# Antibody Fv variants against the XisI protein

The target was the XisI protein from Cyanophyceae.

Target sequence: METITYQQLIKDIIENYAHKHPQDNDIETQIVCDTINNHYLLLYVGWQGEKQIYGCPIHVDIKDNKFWIQRDLTEQGIASQLLESGVSKENIVLGFRSPFNRKFTDFATP

Starting Fv, numbered sequentially along each chain: VH: QVQLQESGPGLVKPSQTLSLTCSFSGFSLSDEGVIVGWIRQPSGKGLEWLAHILIDNVKYYNPSLKSRLTISKDTSKNQVSLKITSVTAADTAVYFCARKEIEDKKIDSWGQGTLVTVSS VL: DIQMTQSTSSLSASVGDRVTITCRASQSINGIHNWYQQKPGKAVKLLIYWADLLESGVPSRFSGSGSGTDYTLTISSLQQEDFATYFCQQSSYGTLTFGQGTKLEIK

All structures and binding effects described here were computed rather than measured.

## Heavy-chain CDR1 and CDR3, light-chain CDR2

When heavy-chain Glu32Thr and Ile102Met were introduced, predicted binding held steady against the starting design, which remained the reference. Glu32 had formed a salt bridge with target Arg71, which the short, neutral threonine hardly reached. Met102 kept isoleucine's contact with target Leu73 but exchanged Thr74 for Glu75. Heavy-chain Asp56 gained a hydrogen bond to target Tyr44, possibly offsetting the lost bridge.

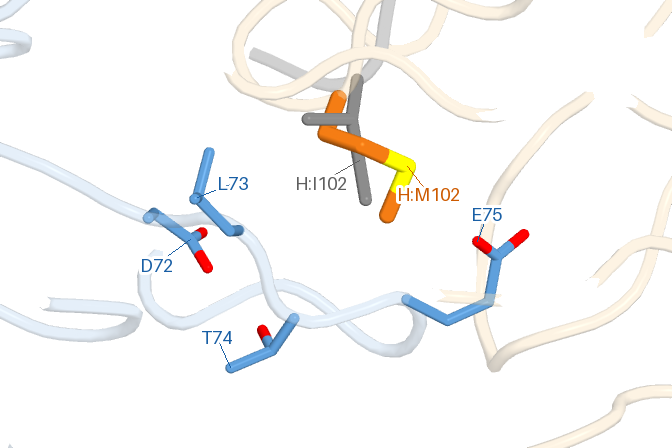
Heavy-chain Ile102Met beside target Leu73, Thr74 and Glu75, with the old side chain gray, the new one orange and target residues blue. In every panel, a dashed line is a polar contact in that particular model; the text follows the consensus of the predictions, so the two can differ.

The light-chain Asp52Glu and Leu53Arg variant was judged equivalent to the reference in modelled binding and was dropped. Glu52 lost most of aspartate's contact with target Phe104. Arg53 still lay against Phe104 and hydrogen-bonded to target Asn101, but it brought a positive charge near target Arg97, which may have cancelled any benefit.

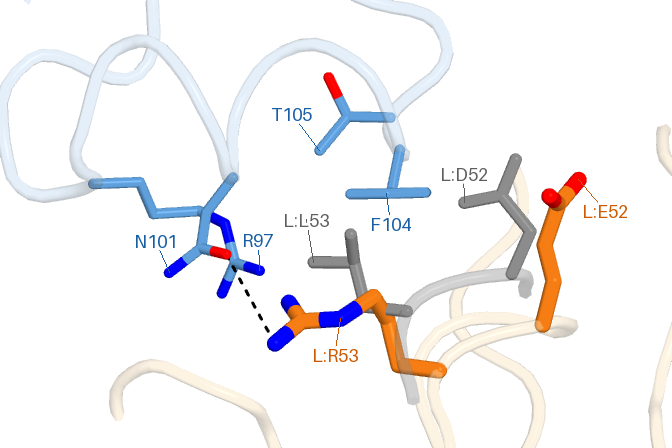
Light-chain Leu53Arg and Asp52Glu with target Arg97, Asn101 and Phe104.

For heavy-chain Lys105Arg with light-chain Leu53Phe, the computed outcome was flat, and the reference stood. Arg105 retained lysine's hydrogen bonds to the backbone of target Thr74 and Glu75 and added a salt bridge with Asp72. Phe53 covered target Arg97 as well as Asn101 and Phe104. These added contacts did not explain the lack of change.

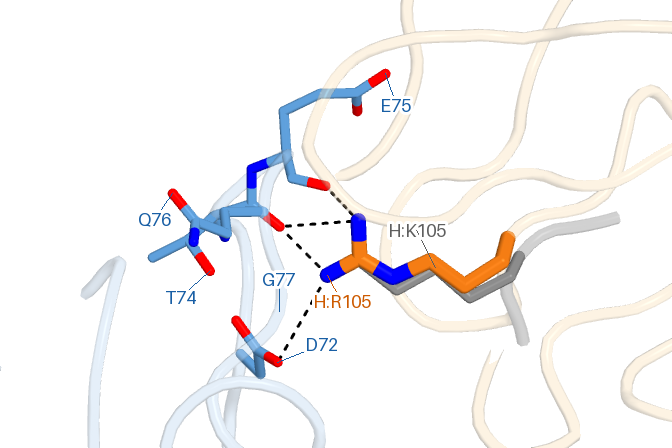
Heavy-chain Lys105Arg with target Asp72, Thr74 and Glu75.

Heavy-chain Glu103Tyr rendered the binder neither stronger nor weaker in the prediction and was not kept. Glutamate had rested against target Leu73 and Phe96, and the larger ring also reached Arg71 and Asp72. Removing the charge and covering more surface was apparently not enough here.

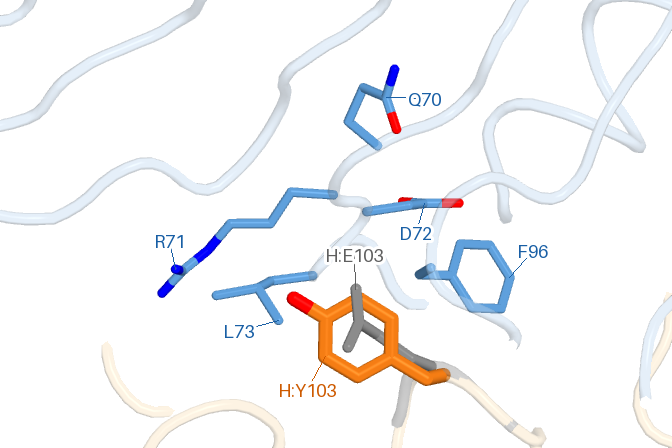
Heavy-chain Glu103Tyr with target Arg71, Asp72, Leu73 and Phe96.

With heavy-chain Glu32Asp introduced, expected binding stayed about the same, leaving the reference unchanged. The shorter acid preserved the salt bridge to target Arg71 and also packed against it, suggesting that either length could serve this charge pair.

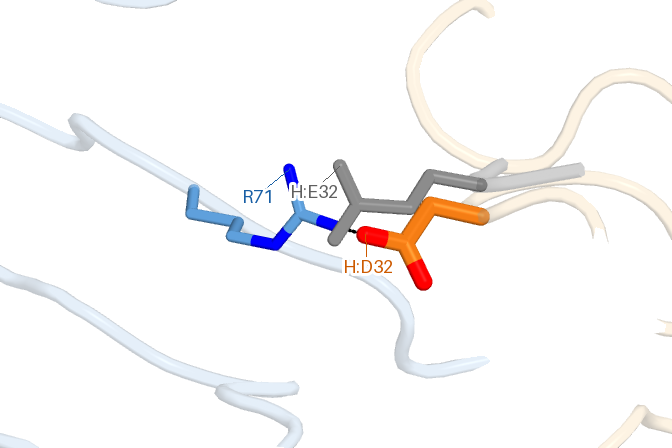
Heavy-chain Glu32Asp beside target Arg71.

The heavy-chain Glu32Gln and Glu103Gln variant was predicted to bind better and became the reference. Gln32 replaced the salt bridge with hydrogen bonds to target Arg71 and the backbone of target Tyr54. Gln103 stayed against target Phe96, gave up Leu73 and hydrogen-bonded to the Asp72 backbone. Unlike a charged carboxylate, an amide can donate a hydrogen bond to a backbone carbonyl. That plausibly helped, although this variant could not divide the credit between the mutations.

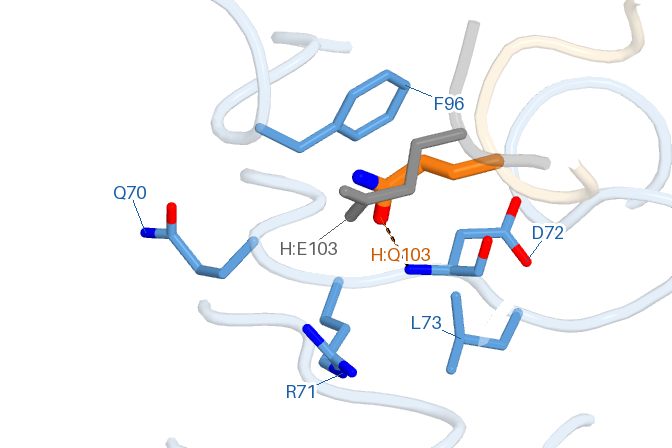
Heavy-chain Glu103Gln with target Asp72, Leu73 and Phe96.

## Heavy-chain CDR3 and the surrounding loops

For heavy-chain Gln103Pro with light-chain Asn30Asp and Tyr93Leu, the computed outcome was strongly negative, and the variant was discarded. In the reference, Gln103 had bonded to the backbone of target Asp72, Asn30 had touched target Leu83, and Tyr93 had lain against target Ser80 and Glu84. The variant could not be placed reliably on the target, so its contacts offered no explanation. Proline cannot donate a hydrogen bond, but any of the mutations could have contributed.

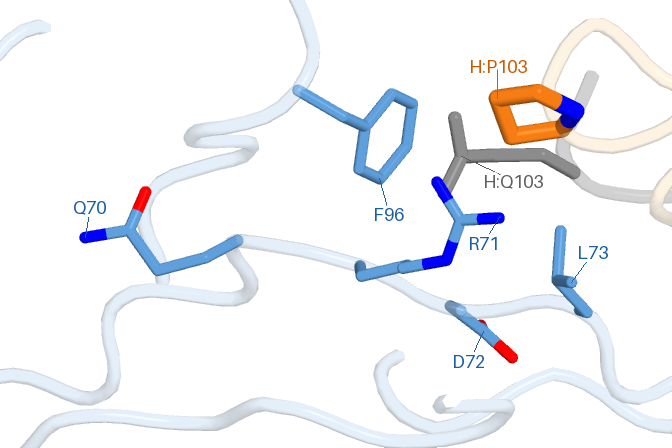
Heavy-chain Gln103Pro with target Asp72, Leu73 and Phe96.

Heavy-chain Lys100Arg and Gln103Leu made the Fv a weaker predicted binder and were dropped. Arg100 maintained the salt bridge with target Glu75 but lost lysine's packing there. Leu103 touched target Asp72 and Leu73, without glutamine's backbone hydrogen bond or Phe96 contact. Either loss may have mattered, and new hydrogen bonds from heavy-chain Asp56 to target Tyr17 and Tyr44 evidently did not compensate.

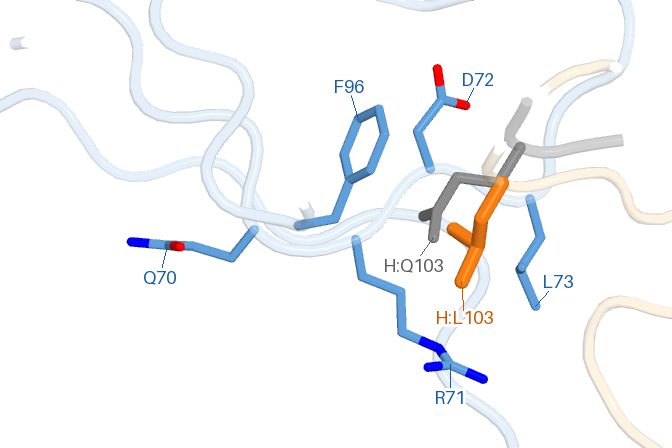
Heavy-chain Gln103Leu with target Asp72, Leu73 and Phe96.

When heavy-chain Gly33Ala and light-chain Leu53Phe were introduced, modelled binding loosened, so the reference stayed. Ala33, like glycine, only grazed target Leu73. Phe53 added target Thr105 to leucine's contacts with Arg97, Asn101 and Phe104, while neighbouring light-chain Asp52 lost its packing against target Phe104. That loss, or a loop conformation better suited to glycine, might have been responsible, but the contacts did not settle it.

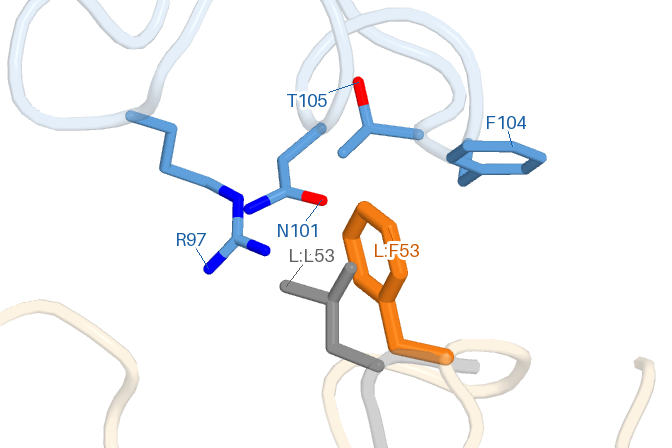
Light-chain Leu53Phe with target Arg97, Asn101, Phe104 and Thr105.

The variant combining heavy-chain Asp56Leu and Gln103Phe with light-chain Asp52Leu was judged worse in predicted binding and set aside. Leu56 traded a hydrogen bond to target His21 for packing against Tyr44 and Ile53. Phe103 lay against target Arg71 and Leu73 instead of bonding to the Asp72 backbone. Leu52 touched target Phe104 as aspartate had, and light-chain Leu53 lost contact with target Arg97. Taken together, hydrophobic packing seemed a poor substitute for the hydrogen bonds.

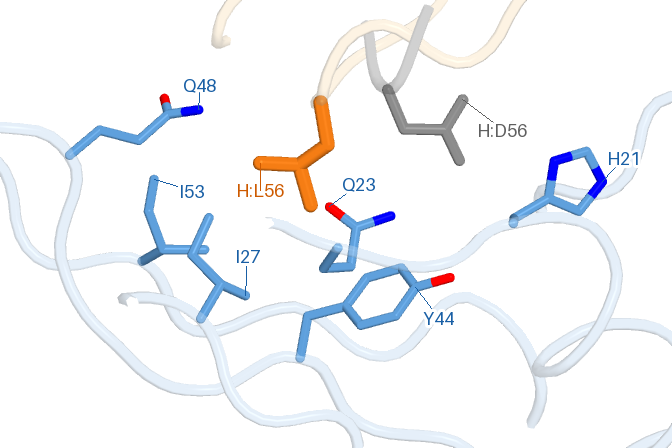
Heavy-chain Asp56Leu with target His21, Tyr44 and Ile53.

For heavy-chain Val58His with light-chain Leu53Phe, the computed outcome was positive, and both entered the reference. Valine had contacted only target His21, whereas the polar histidine ring also reached Lys20 and hydrogen-bonded to its backbone. Phe53 again extended to target Thr105, this time without costing light-chain Asp52 its contact. Since Leu53Phe had already appeared in a neutral and a weaker variant, His58 seemed the likelier contributor, though neither was tested alone.

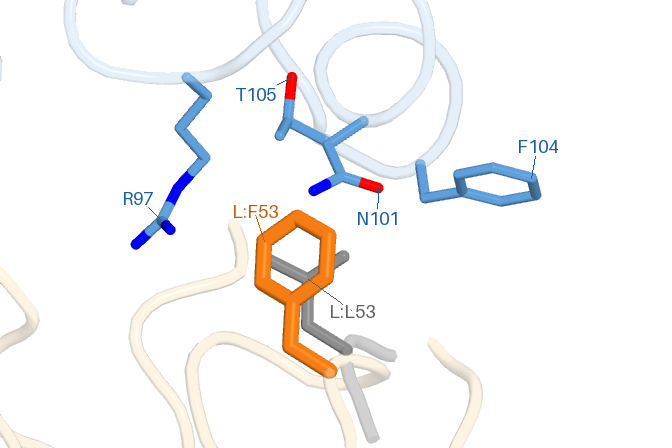
Light-chain Leu53Phe beside target Arg97, Asn101, Phe104 and Thr105.

Heavy-chain Gln103Glu rendered the binder far weaker in the prediction, so glutamine was retained. Glutamate rested against target Leu73 and Phe96 but lost the hydrogen bond to the Asp72 backbone. Elsewhere, heavy-chain His58 and Lys105 lost their bonds to the backbone of target Lys20 and Glu75, respectively, and heavy-chain Ile102 came away from target Thr74. This reversion isolated position 103. Because the two side chains are nearly equal in size, it suggested that the amide's hydrogen bond helped seat the wider interface.

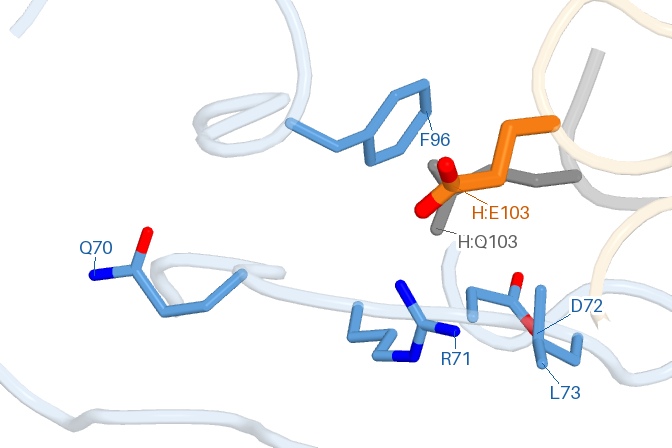
Heavy-chain Gln103Glu with target Asp72, Leu73 and Phe96.

## The CDR1 and CDR3 loops of both chains

With heavy-chain Ser30Val and light-chain Tyr93Glu and Gly94Ser introduced, predicted binding was much looser, and none was kept. Val30 packed against target Lys51, which serine had only brushed, and Ser94 remained as marginal a contact as glycine. Glu93 gave up tyrosine's packing against target Ser80 and Glu84 and placed an acid near target Glu75. Other contacts also disappeared, including that of light-chain Trp50 with target Phe107. Replacing a ring with a negative charge beside an acidic surface was a plausible cause, though not an isolated one.

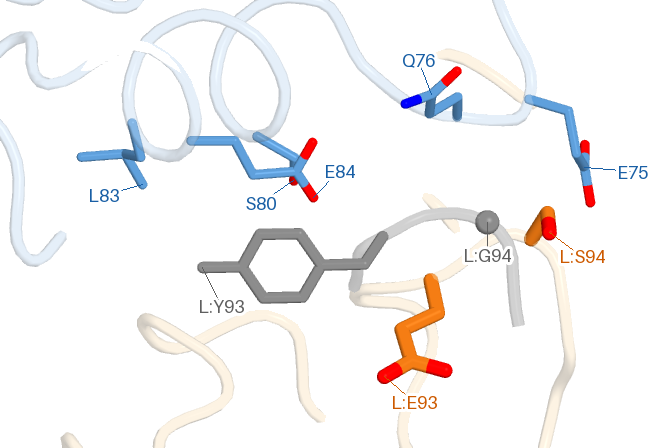
Light-chain Tyr93Glu and Gly94Ser with target Glu75, Ser80 and Glu84.

The light-chain Ser92Tyr variant was judged better in modelled binding and became the reference. Serine had scarcely reached target Ser80. Tyrosine lay along the target helix at Ser80, Leu83 and Glu84, hydrogen-bonding to Glu84 through its side chain and to Ser80 through its backbone. Light-chain Tyr93 ceded its contact with target Ser80, and heavy-chain Lys105 shifted a hydrogen bond from the backbone of target Thr74 to that of Gln76. The gain probably came from a ring that filled unused space and carried a hydroxyl suited to the nearby acid.

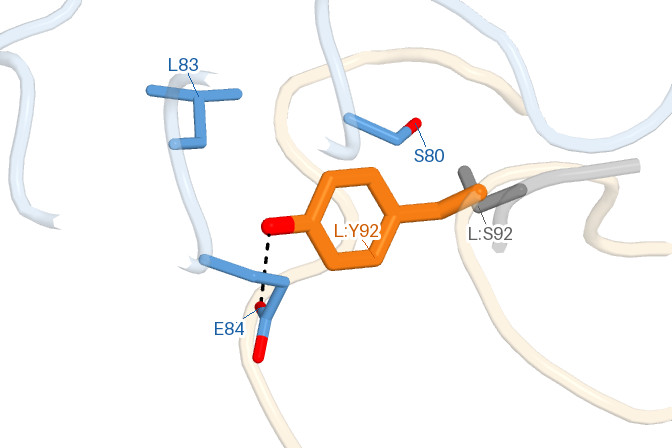
Light-chain Ser92Tyr with target Ser80, Leu83 and Glu84.

For heavy-chain Ser30Asp and Lys105Arg with light-chain Asn30Tyr, the computed outcome was positive, and all three were carried forward. Asp30 turned a glancing contact with target Lys51 into a salt bridge. Arg105, with its several hydrogen-bond donors, engaged the backbone of target Thr74, Glu75 and Gln76, where lysine had held only Gln76. Tyr30 kept the contact with target Leu83 and extended to Lys89. These gains apparently outweighed the lost hydrogen bond between heavy-chain Gln32 and target Arg71, but no single mutation could be credited.

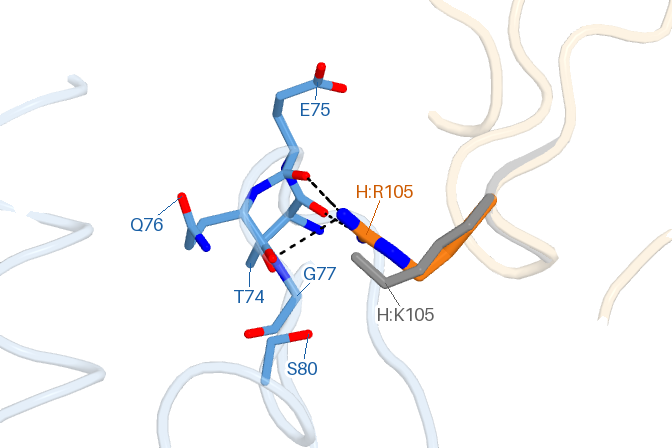
Heavy-chain Lys105Arg with target Thr74, Glu75 and Gln76.

## The whole interface

This last variant was the best overall, with a confidently modelled interface and far better predicted binding than the start. It carried heavy-chain Ser30Asp, Glu32Gln, Val58His, Glu103Gln and Lys105Arg, and light-chain Asn30Tyr, Leu53Phe and Ser92Tyr.

Final sequence: VH: QVQLQESGPGLVKPSQTLSLTCSFSGFSLDDQGVIVGWIRQPSGKGLEWLAHILIDNHKYYNPSLKSRLTISKDTSKNQVSLKITSVTAADTAVYFCARKEIQDRKIDSWGQGTLVTVSS VL: DIQMTQSTSSLSASVGDRVTITCRASQSIYGIHNWYQQKPGKAVKLLIYWADFLESGVPSRFSGSGSGTDYTLTISSLQQEDFATYFCQQSYYGTLTFGQGTKLEIK

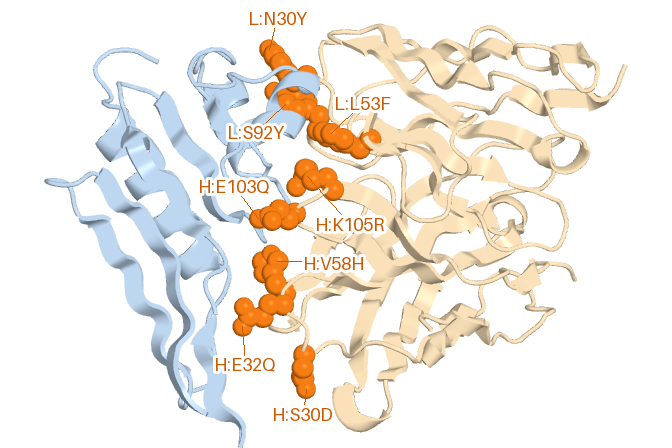
The final complex, with the target pale blue, the binder pale orange and side chains that differ from the start as orange spheres.

The predictions most clearly favored glutamine at heavy-chain 103, bonding to the backbone of target Asp72, and tyrosine at light-chain 92, lying on the target helix from Ser80 to Glu84. Each was supported by a single-mutation comparison. In combinations, they also favored an acid at heavy-chain 30 facing target Lys51, histidine at heavy-chain 58 beside target Lys20, arginine at heavy-chain 105 along the target backbone, and aromatic rings at light-chain 30 and 53.

The favored design also retained much of the starting interface. Heavy-chain His52, Tyr60 and Lys100 surrounded target Glu75, hydrophobic heavy-chain Ile102 covered target Leu73, and acidic heavy-chain Asp104 and aromatic light-chain Trp50 met target Arg97.

The predictions argued against glutamate at heavy-chain 103. Less certainly, because other mutations came with them, they disfavored proline or hydrophobic residues there, leucine at heavy-chain 56, alanine at heavy-chain 33 and loss of the ring at light-chain 93. Extra contact alone often left predicted binding unchanged, whereas every improved variant added a hydrogen bond involving the backbone of the target or the binder.